Student: The starting design is a 94-residue minibinder: QSYSGLSPEEKRERLLAEPPEFETYADQYAELIFEEAFKDPGLSVRERIRRGRRLIRKLVNSPLFSNFSPEEKEVARGILVERFRRVVRRRLRQ

Its target is the subtilisin-chymotrypsin inhibitor WSCI-like protein from Dioscorea: MKQFSEGNSPRMSICQACGRERQCAYSERKEWPELLGVDALEAKATIERTNKWVEVILMPCYSLDASATMNCCCNRVFLFVTDLKNGKVCKVPVVG

Modelled complex:
């Protein structure tokens, strides 16, 4: 199902707000515990292959400020990584 | 020729042309920075723009960019500022 990709994906994704208790209405997987410590680019590829609804955004492991991670978006995975090119995943990736 | 010998426009063109993946990252970060910088409605637009520029410097100086040379970081910062300003204009003018 590609409904989100036509309206939301290409450039500047508009957040598809999560429902109550961070629920998202689709059935695709929403959590990747096996990716902790994995190479960042490999992890990004795995997330994209296993969930077509999300845009993966690479983020530093520790926020410098209170950040946009406070809202919940069903079409987004923040992938927390140590570095843009050779980084490792430092938090379990989840949809939000 | 090194980035230090290039004009600002030449530096931007080289970075955008050769690492096209950074253009994608820059657009993503500009949107997130706008959301965070414009989160507080009690600040003036000028103050919120200043906050956005400060967030850009923190991002470029974070470990996320540790694989960028100092010259690449400066080019990346300029691109992020340009994309952030573009987002601001679009969002405030509709």
């Amino acid at each position: 199902m590609k409904q989100f990709s036509e309206g939301n994906s290409p450039r500047m994704s508009i957040c598809q707000a999560c429902g109550r208790e961070r629920q998202c209405a689709y059935s695709e997987r929403k959590e990747w515990p096996e990716l902790l410590g994995v190479d960042a680019l490999e992890a990004k590829a795995t997330i994209e292959r296993t969930n077509k609804w999300v845009e993966v955004i690479l983020m530093p492991c520790y926020s410098l400020d209170a950040s946009a991670t406070m809202n919940c978006c069903c079409n987004r995975v923040f992938l927390f990584v140590t570095d843009l090119k050779n980084g490792k995943v430092c938090k379990v990736p989840v949809v939000g | 020729q090194s980035y230090s010998g290039l004009s600002p426009e030449e530096k931007r063109e080289r970075l955008l042309a050769e690492p096209p993946e950074f253009e994608t990252y820059a657009d993503q970060y500009a949107e997130l920075i706008f959301e965070e910088a414009f989160k507080d409605p009690g600040l003036s637009v000028r103050e919120r723009i200043r906050r956005g520029r400060r967030l850009i410097r923190k991002l470029v100086n974070s470990p996320l960019f540790s694989n960028f040379s100092p010259e690449e970081k400066e080019v990346a910062r300029g691109i992020l500022v340009e994309r952030f300003r573009r987002v601001v204009r679009r969002r405030l003018r509709q």

How does the binder sit?

Tutor: Every structure and binding effect we discuss is computed, not measured. The binder's second helix lies against the target's strands. Its Q28 hydrogen-bonds to target E55, Y29 to the backbone of target L58, and L32 rests on target I57 and F78. Binder Y25, L64, F65 and F68 gather around L84 in a target loop. Both chains have an L64, so watch which is meant.

Student: The first step is L32→W, replacing that leucine on target I57 and F78. Verdict?

Tutor: Beneficial, as predicted for binding, and it becomes the baseline. W32 keeps target F78 and trades I57 for target M59 and L64. Binder L59 also gains target L64, and binder S62 gains target P60. The broad indole probably covers this hydrophobic patch better.

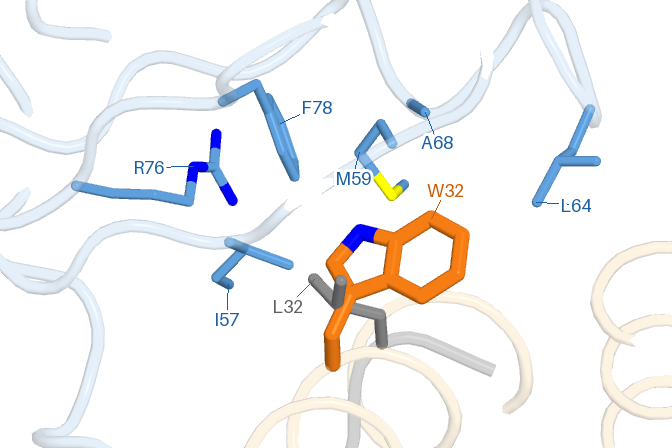
L32→W near target I57, M59, L64 and F78, with the old side chain gray, the new one orange and target residues blue. In every panel, a dashed line is a polar contact in that particular model; the text follows the consensus of the predictions, so the two can differ.

Student: Binder D27, in helix 2, has no lasting target contact. Is the D27→Q variant a stronger binder than the baseline?

Tutor: No, it is predicted to be equivalent, so D27 stays. Glutamine finds no partner either, which may be why removing the charge matters little.

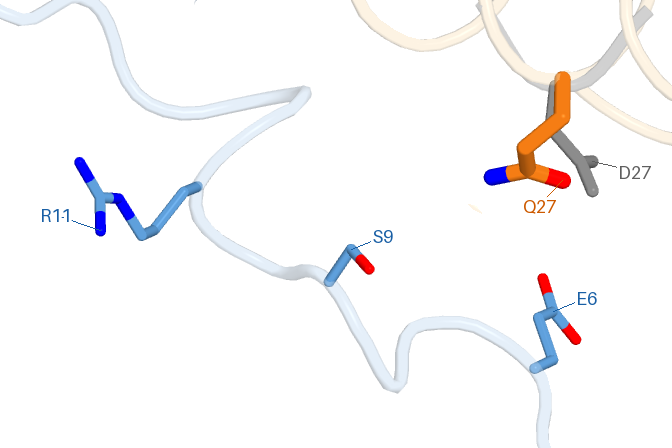
D27→Q with target E6, S9 and R11.

Student: Binder P19, in a loop, makes no steady contact, while E36 in helix 2 touches target A68 near the acidic D65. Would you expect P19→F with E36→Q to help engagement?

Tutor: Yes, the pair is expected to help, and both join the baseline. F19 lies against target L84 and K85, and Q36 hydrogen-bonds to the backbone of target T69. Added nonpolar contact and relief of charge repulsion are both plausible, but this step cannot separate them.

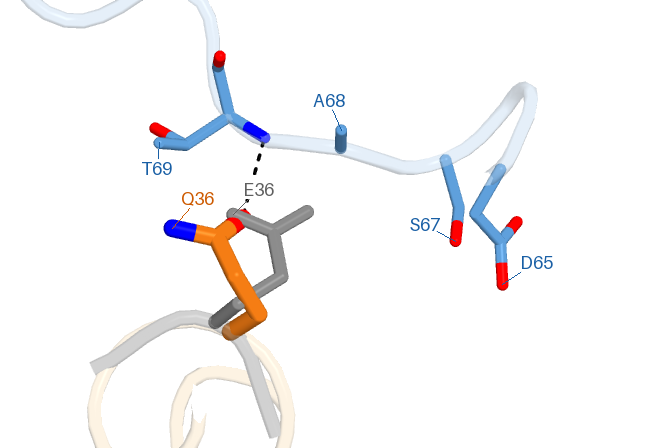
E36→Q with target D65, A68 and T69.

Student: Binder F22, in helix 2, leans on target L84. How does F22→W look for binding?

Tutor: Unremarkable, with predicted binding unchanged, so F22 remains. Tryptophan touches the same leucine, while binder F19 loses target K85. The larger ring seems to find nothing more to cover.

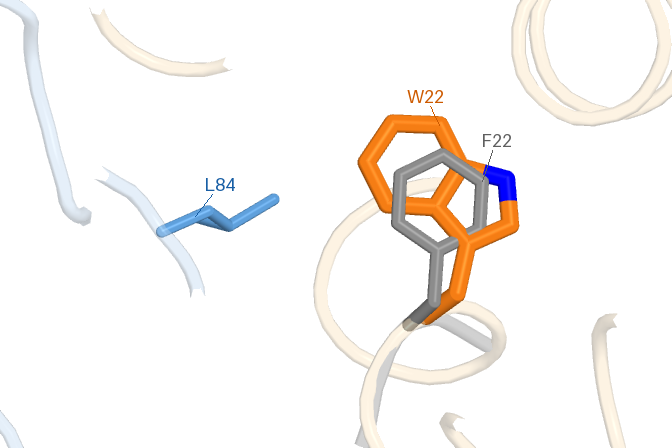
F22→W beside target L84.

Student: Binder E31, also in helix 2, touches target M12. Verdict on E31→D?

Tutor: Neutral in the prediction, and not adopted. Aspartate keeps that contact and adds a hydrogen bond to the M12 backbone. Such a bond may only repay the cost of displacing water.

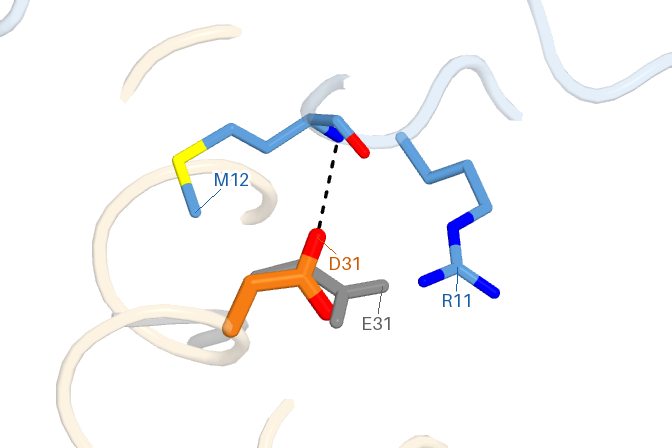
E31→D with target R11 and M12.

Student: Binder Y25, in helix 2, now bridges target L58 and L84. Is the Y25→E variant stronger than the baseline?

Tutor: No, it is predicted to be far weaker, and is dropped. Glutamate keeps target L58 and forms a salt bridge with target K44, but leaves L84. Binder Q28 also loses its packing against target E55 and its bond to the V56 backbone. A charge pair seems a poor replacement for tyrosine's fit between two leucines.

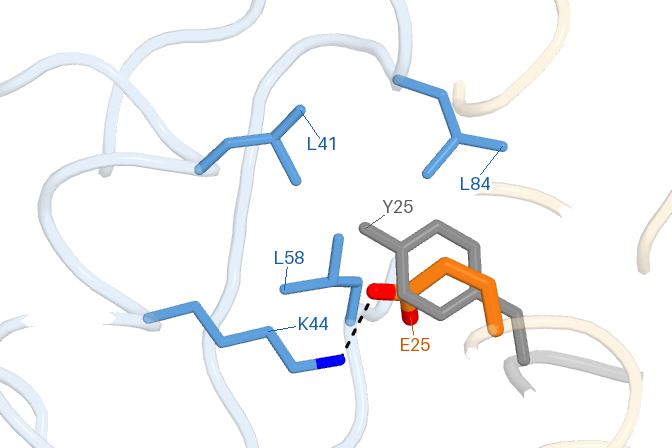
Y25→E among target L41, K44, L58 and L84.

Student: The binder's loop residue L64 touches target M59, P60, D83 and L84, with a backbone-to-backbone hydrogen bond to L84. Would you expect L64→E to help?

Tutor: No, modelled engagement seems unaffected, and the baseline stands. The binder shifts, with glutamate meeting target P60, Y62 and T82 and hydrogen-bonding to S63 and the backbones of C61 and Y62. The backbone bond to target L84 survives, but binder F22 and Y25 lose that leucine. The new polar contacts may offset the lost packing.

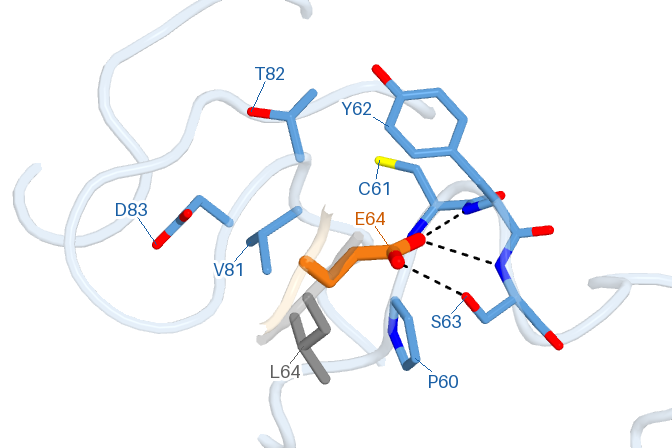
Binder L64→E with target P60, C61, Y62, S63 and T82.

Student: Binder K58, in helix 3, forms a salt bridge with target D65. How does K58→R look?

Tutor: Unremarkable, with computed binding about the same, so lysine stays. Arginine only grazes target L64 and D65, suggesting that this salt bridge contributes little.

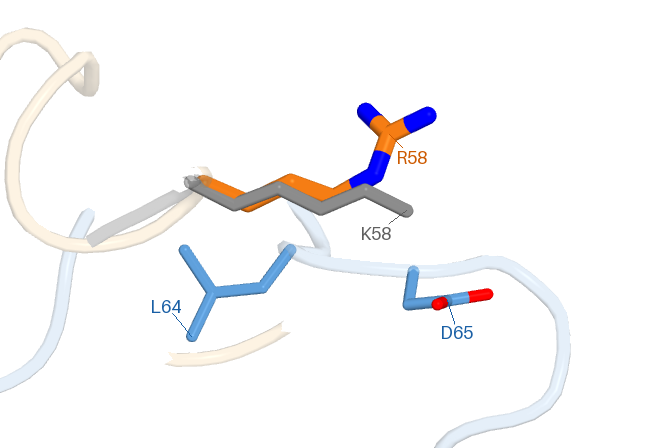
K58→R with target L64 and D65.

Student: Back to binder D27, which lacks a steady partner. Verdict on D27→M?

Tutor: Neutral by prediction, and not kept. Methionine brushes target M12, and binder W32 picks up target T69. Position 27 appears too peripheral for either replacement to matter.

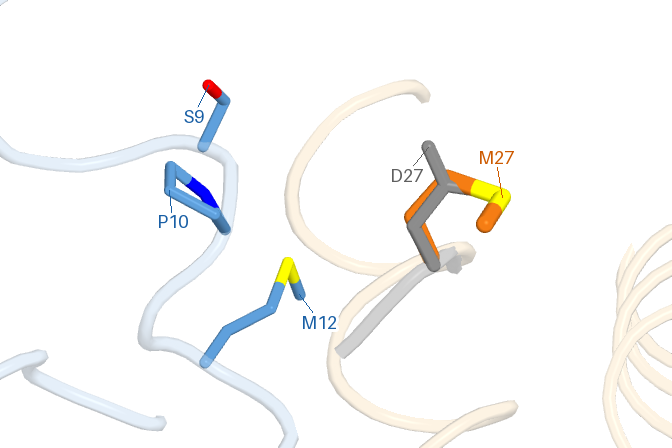
D27→M with target S9, P10 and M12.

Student: Binder Y29 lies on target I57 and L58 and bonds to the L58 backbone, while binder L64 meets target M59, P60, D83 and L84. Is the variant with Y29→F and L64→V stronger?

Tutor: No, it is predicted to be weaker, and neither is kept. F29 touches target L84 instead of the strand, and has no hydroxyl for the hydrogen bond. V64 loses only target M59. Elsewhere, binder W32 loses target F78. The missing hydroxyl is a reasonable suspect, but either substitution could be responsible.

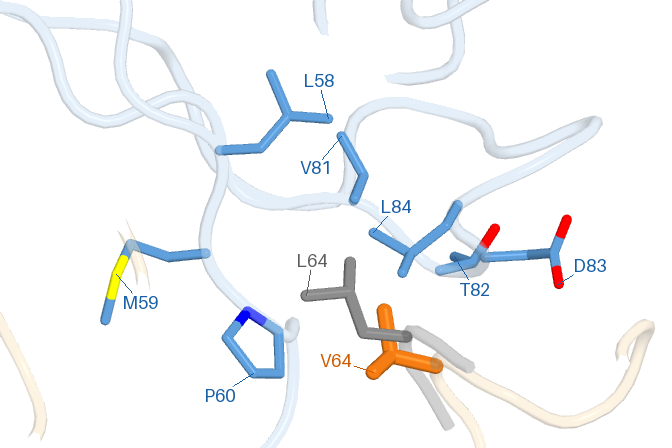
Binder L64→V with target M59, P60, D83 and L84.

Student: Would you expect Y25→F to help, where the binder's tyrosine spans target L58 and L84?

Tutor: No, it is expected to hinder engagement, so Y25 stays. Phenylalanine keeps both leucines and adds target L41 and K44, but binder Q28 loses its hold on target E55. The tyrosine hydroxyl has no evident bonding partner on the target, so its advantage may be indirect, perhaps in how the helix sits.

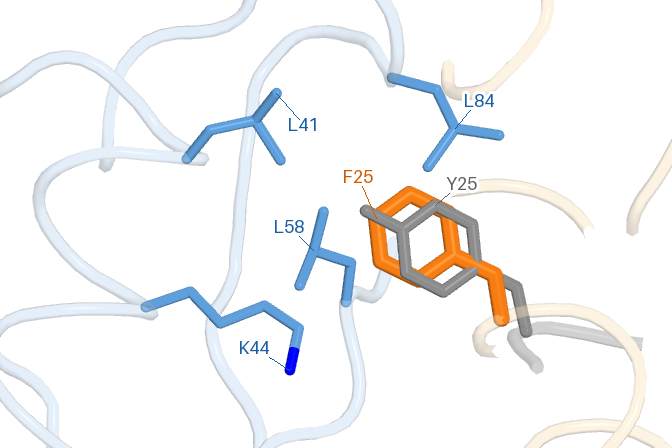
Y25→F among target L41, K44, L58 and L84.

Student: Binder E31 touches target M12, and binder L59 in helix 3 touches target L64. How does E31→K with L59→Y look?

Tutor: Poor; predicted binding deteriorates, and the pair is dropped. K31 forms a salt bridge with target E55 but approaches the positive R11. Y59 exchanges its packing for a hydrogen bond to the target L58 backbone. Binder Q28 turns from target E55 and V56 to K44. Either substitution might be disturbing the contacts along the strand.

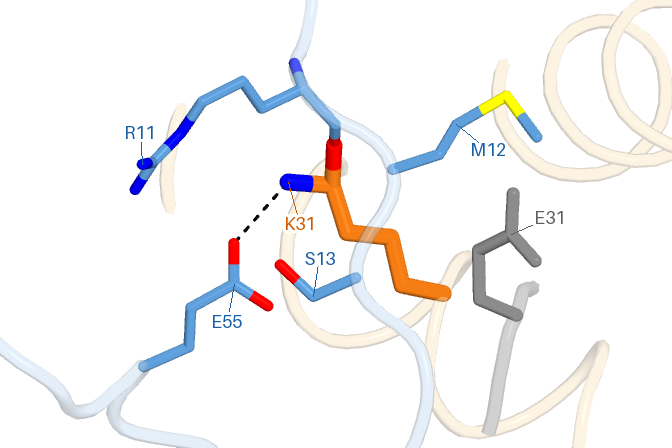
E31→K with target R11, M12 and E55.

Student: Binder F19 covers target L84 and K85, and binder R90 in helix 4 sits near target R11, a like charge. Verdict on F19→Q with R90→Q?

Tutor: Strongly detrimental in the prediction, so neither carries forward. Q19 hardly reaches target K85, Q90 has no stable contact, and binder F22 loses target L84. Lost aromatic cover may outweigh any relief of repulsion, though the two substitutions are not separated.

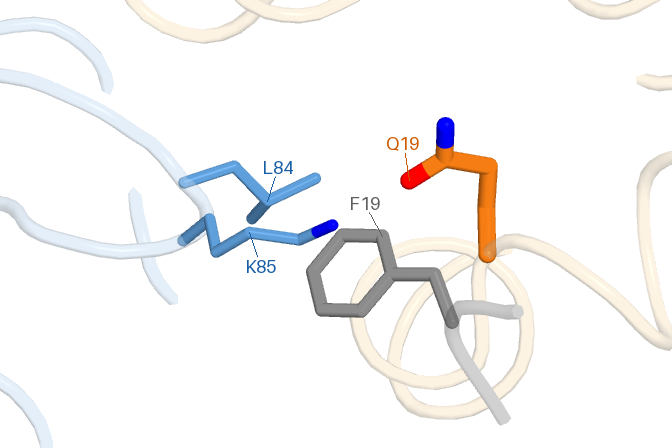
F19→Q with target L84 and K85.

Student: Binder Y29 holds target I57 and L58, and the binder's loop residue N67 touches target K85. Is the variant with Y29→L and N67→D stronger?

Tutor: No, its computed binding is far weaker, and the baseline holds. L29 loses the backbone hydrogen bond and only skims target L58 and M59. D67 keeps target K85 and bonds to N86, but brings negative charge near D83. Both lost anchoring and repulsion could contribute.

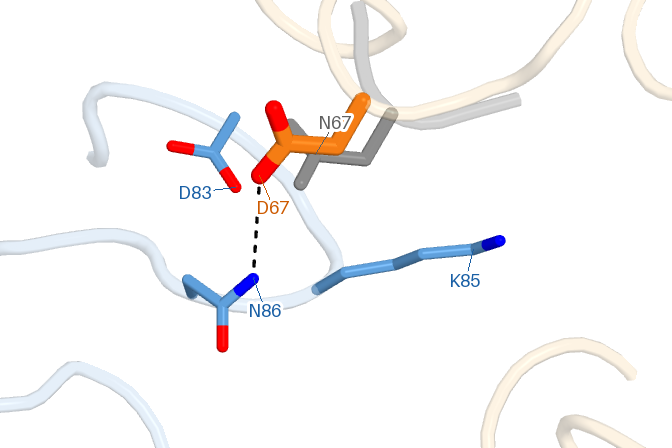
N67→D with target D83, K85 and N86.

Student: Would you expect L59→Y alone to help, replacing the binder leucine that rests on target L64?

Tutor: No, it is expected to hinder engagement greatly, and is not kept. Tyrosine again bonds to the target L58 backbone and gives up target L64, while binder Q28 loses target E55 and V56. The bulky ring probably unsettles the neighboring fit. This substitution could therefore account for the decline seen when it is paired with E31→K.

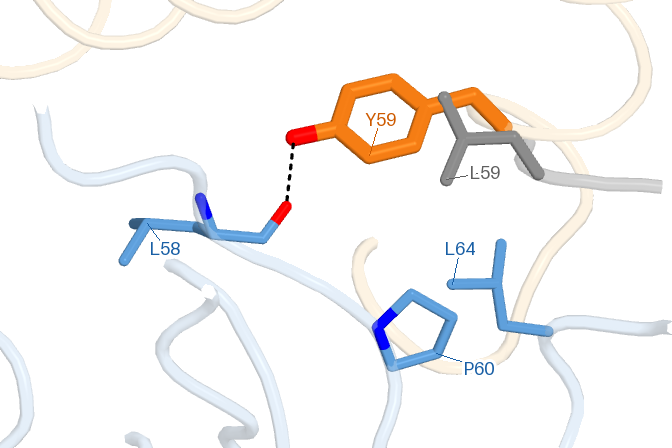
L59→Y with target L58, P60 and L64.

Student: Binder S62, in a loop, sits against target P60. How does S62→V look?

Tutor: Poor; modelled binding deteriorates, so serine stays. Valine makes no lasting contact, binder F19 loses target K85, and binder Q28 loses target E55, despite some new packing elsewhere. A branched side chain may suit this loop's shape less well.

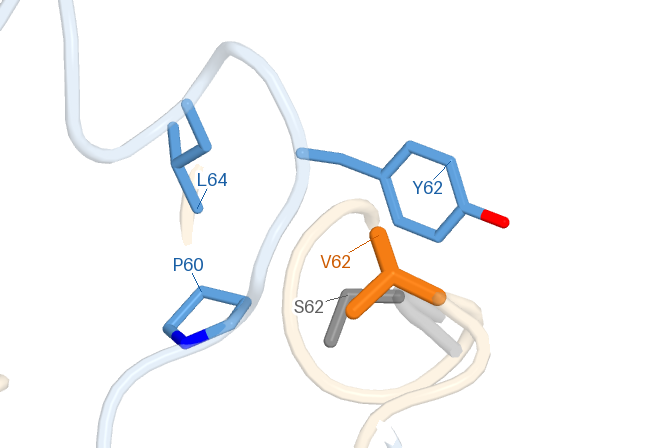
S62→V with target P60, Y62 and L64.

Student: Which design comes out best overall?

Tutor: The one carrying L32→W, P19→F and E36→Q. It is predicted to bind far better than the start, with a confidently modelled interface. Its sequence is: QSYSGLSPEEKRERLLAEFPEFETYADQYAEWIFEQAFKDPGLSVRERIRRGRRLIRKLVNSPLFSNFSPEEKEVARGILVERFRRVVRRRLRQ

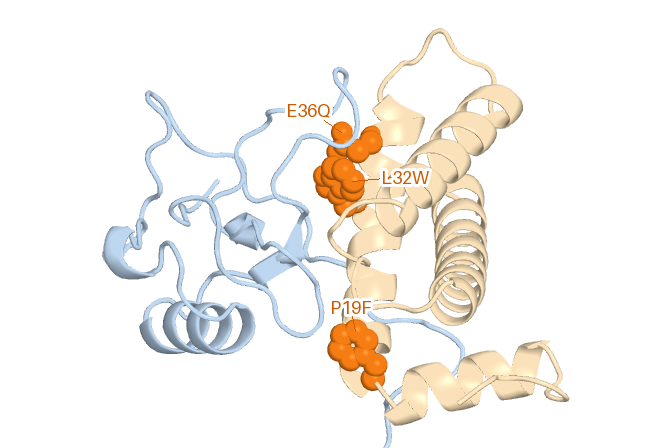
The final complex, with the target pale blue, the binder pale orange and the side chains from P19→F, L32→W and E36→Q as orange spheres.

Student: What does this target want from a binder?

Tutor: The predictions favor hydrophobic cover in two places. Target M59, L64 and F78 suit tryptophan at binder position 32, with leucine at 59 alongside. Target L84 suits a cluster of binder aromatics, F19, F22, Y25, F65 and F68, plus a backbone hydrogen bond from position 64. Neutral Q36 near target D65 is favored together with F19, though their shares are unknown.

Along the target's strand, they favor keeping binder Y29 bonded to the L58 backbone and binder Q28 against E55 and V56. Every step predicted to weaken binding loses Q28's packing on E55, although that may be a symptom, and the evidence for Y29 comes only from paired substitutions.

Binder positions 22, 27, 31, 58 and 64 tolerate the single substitutions tried, without gain. The predictions disfavor glutamate or even phenylalanine at 25, tyrosine at 59 and valine at 62. Here, a new salt bridge or hydrogen bond is no assurance of improvement when it costs the packing already in place.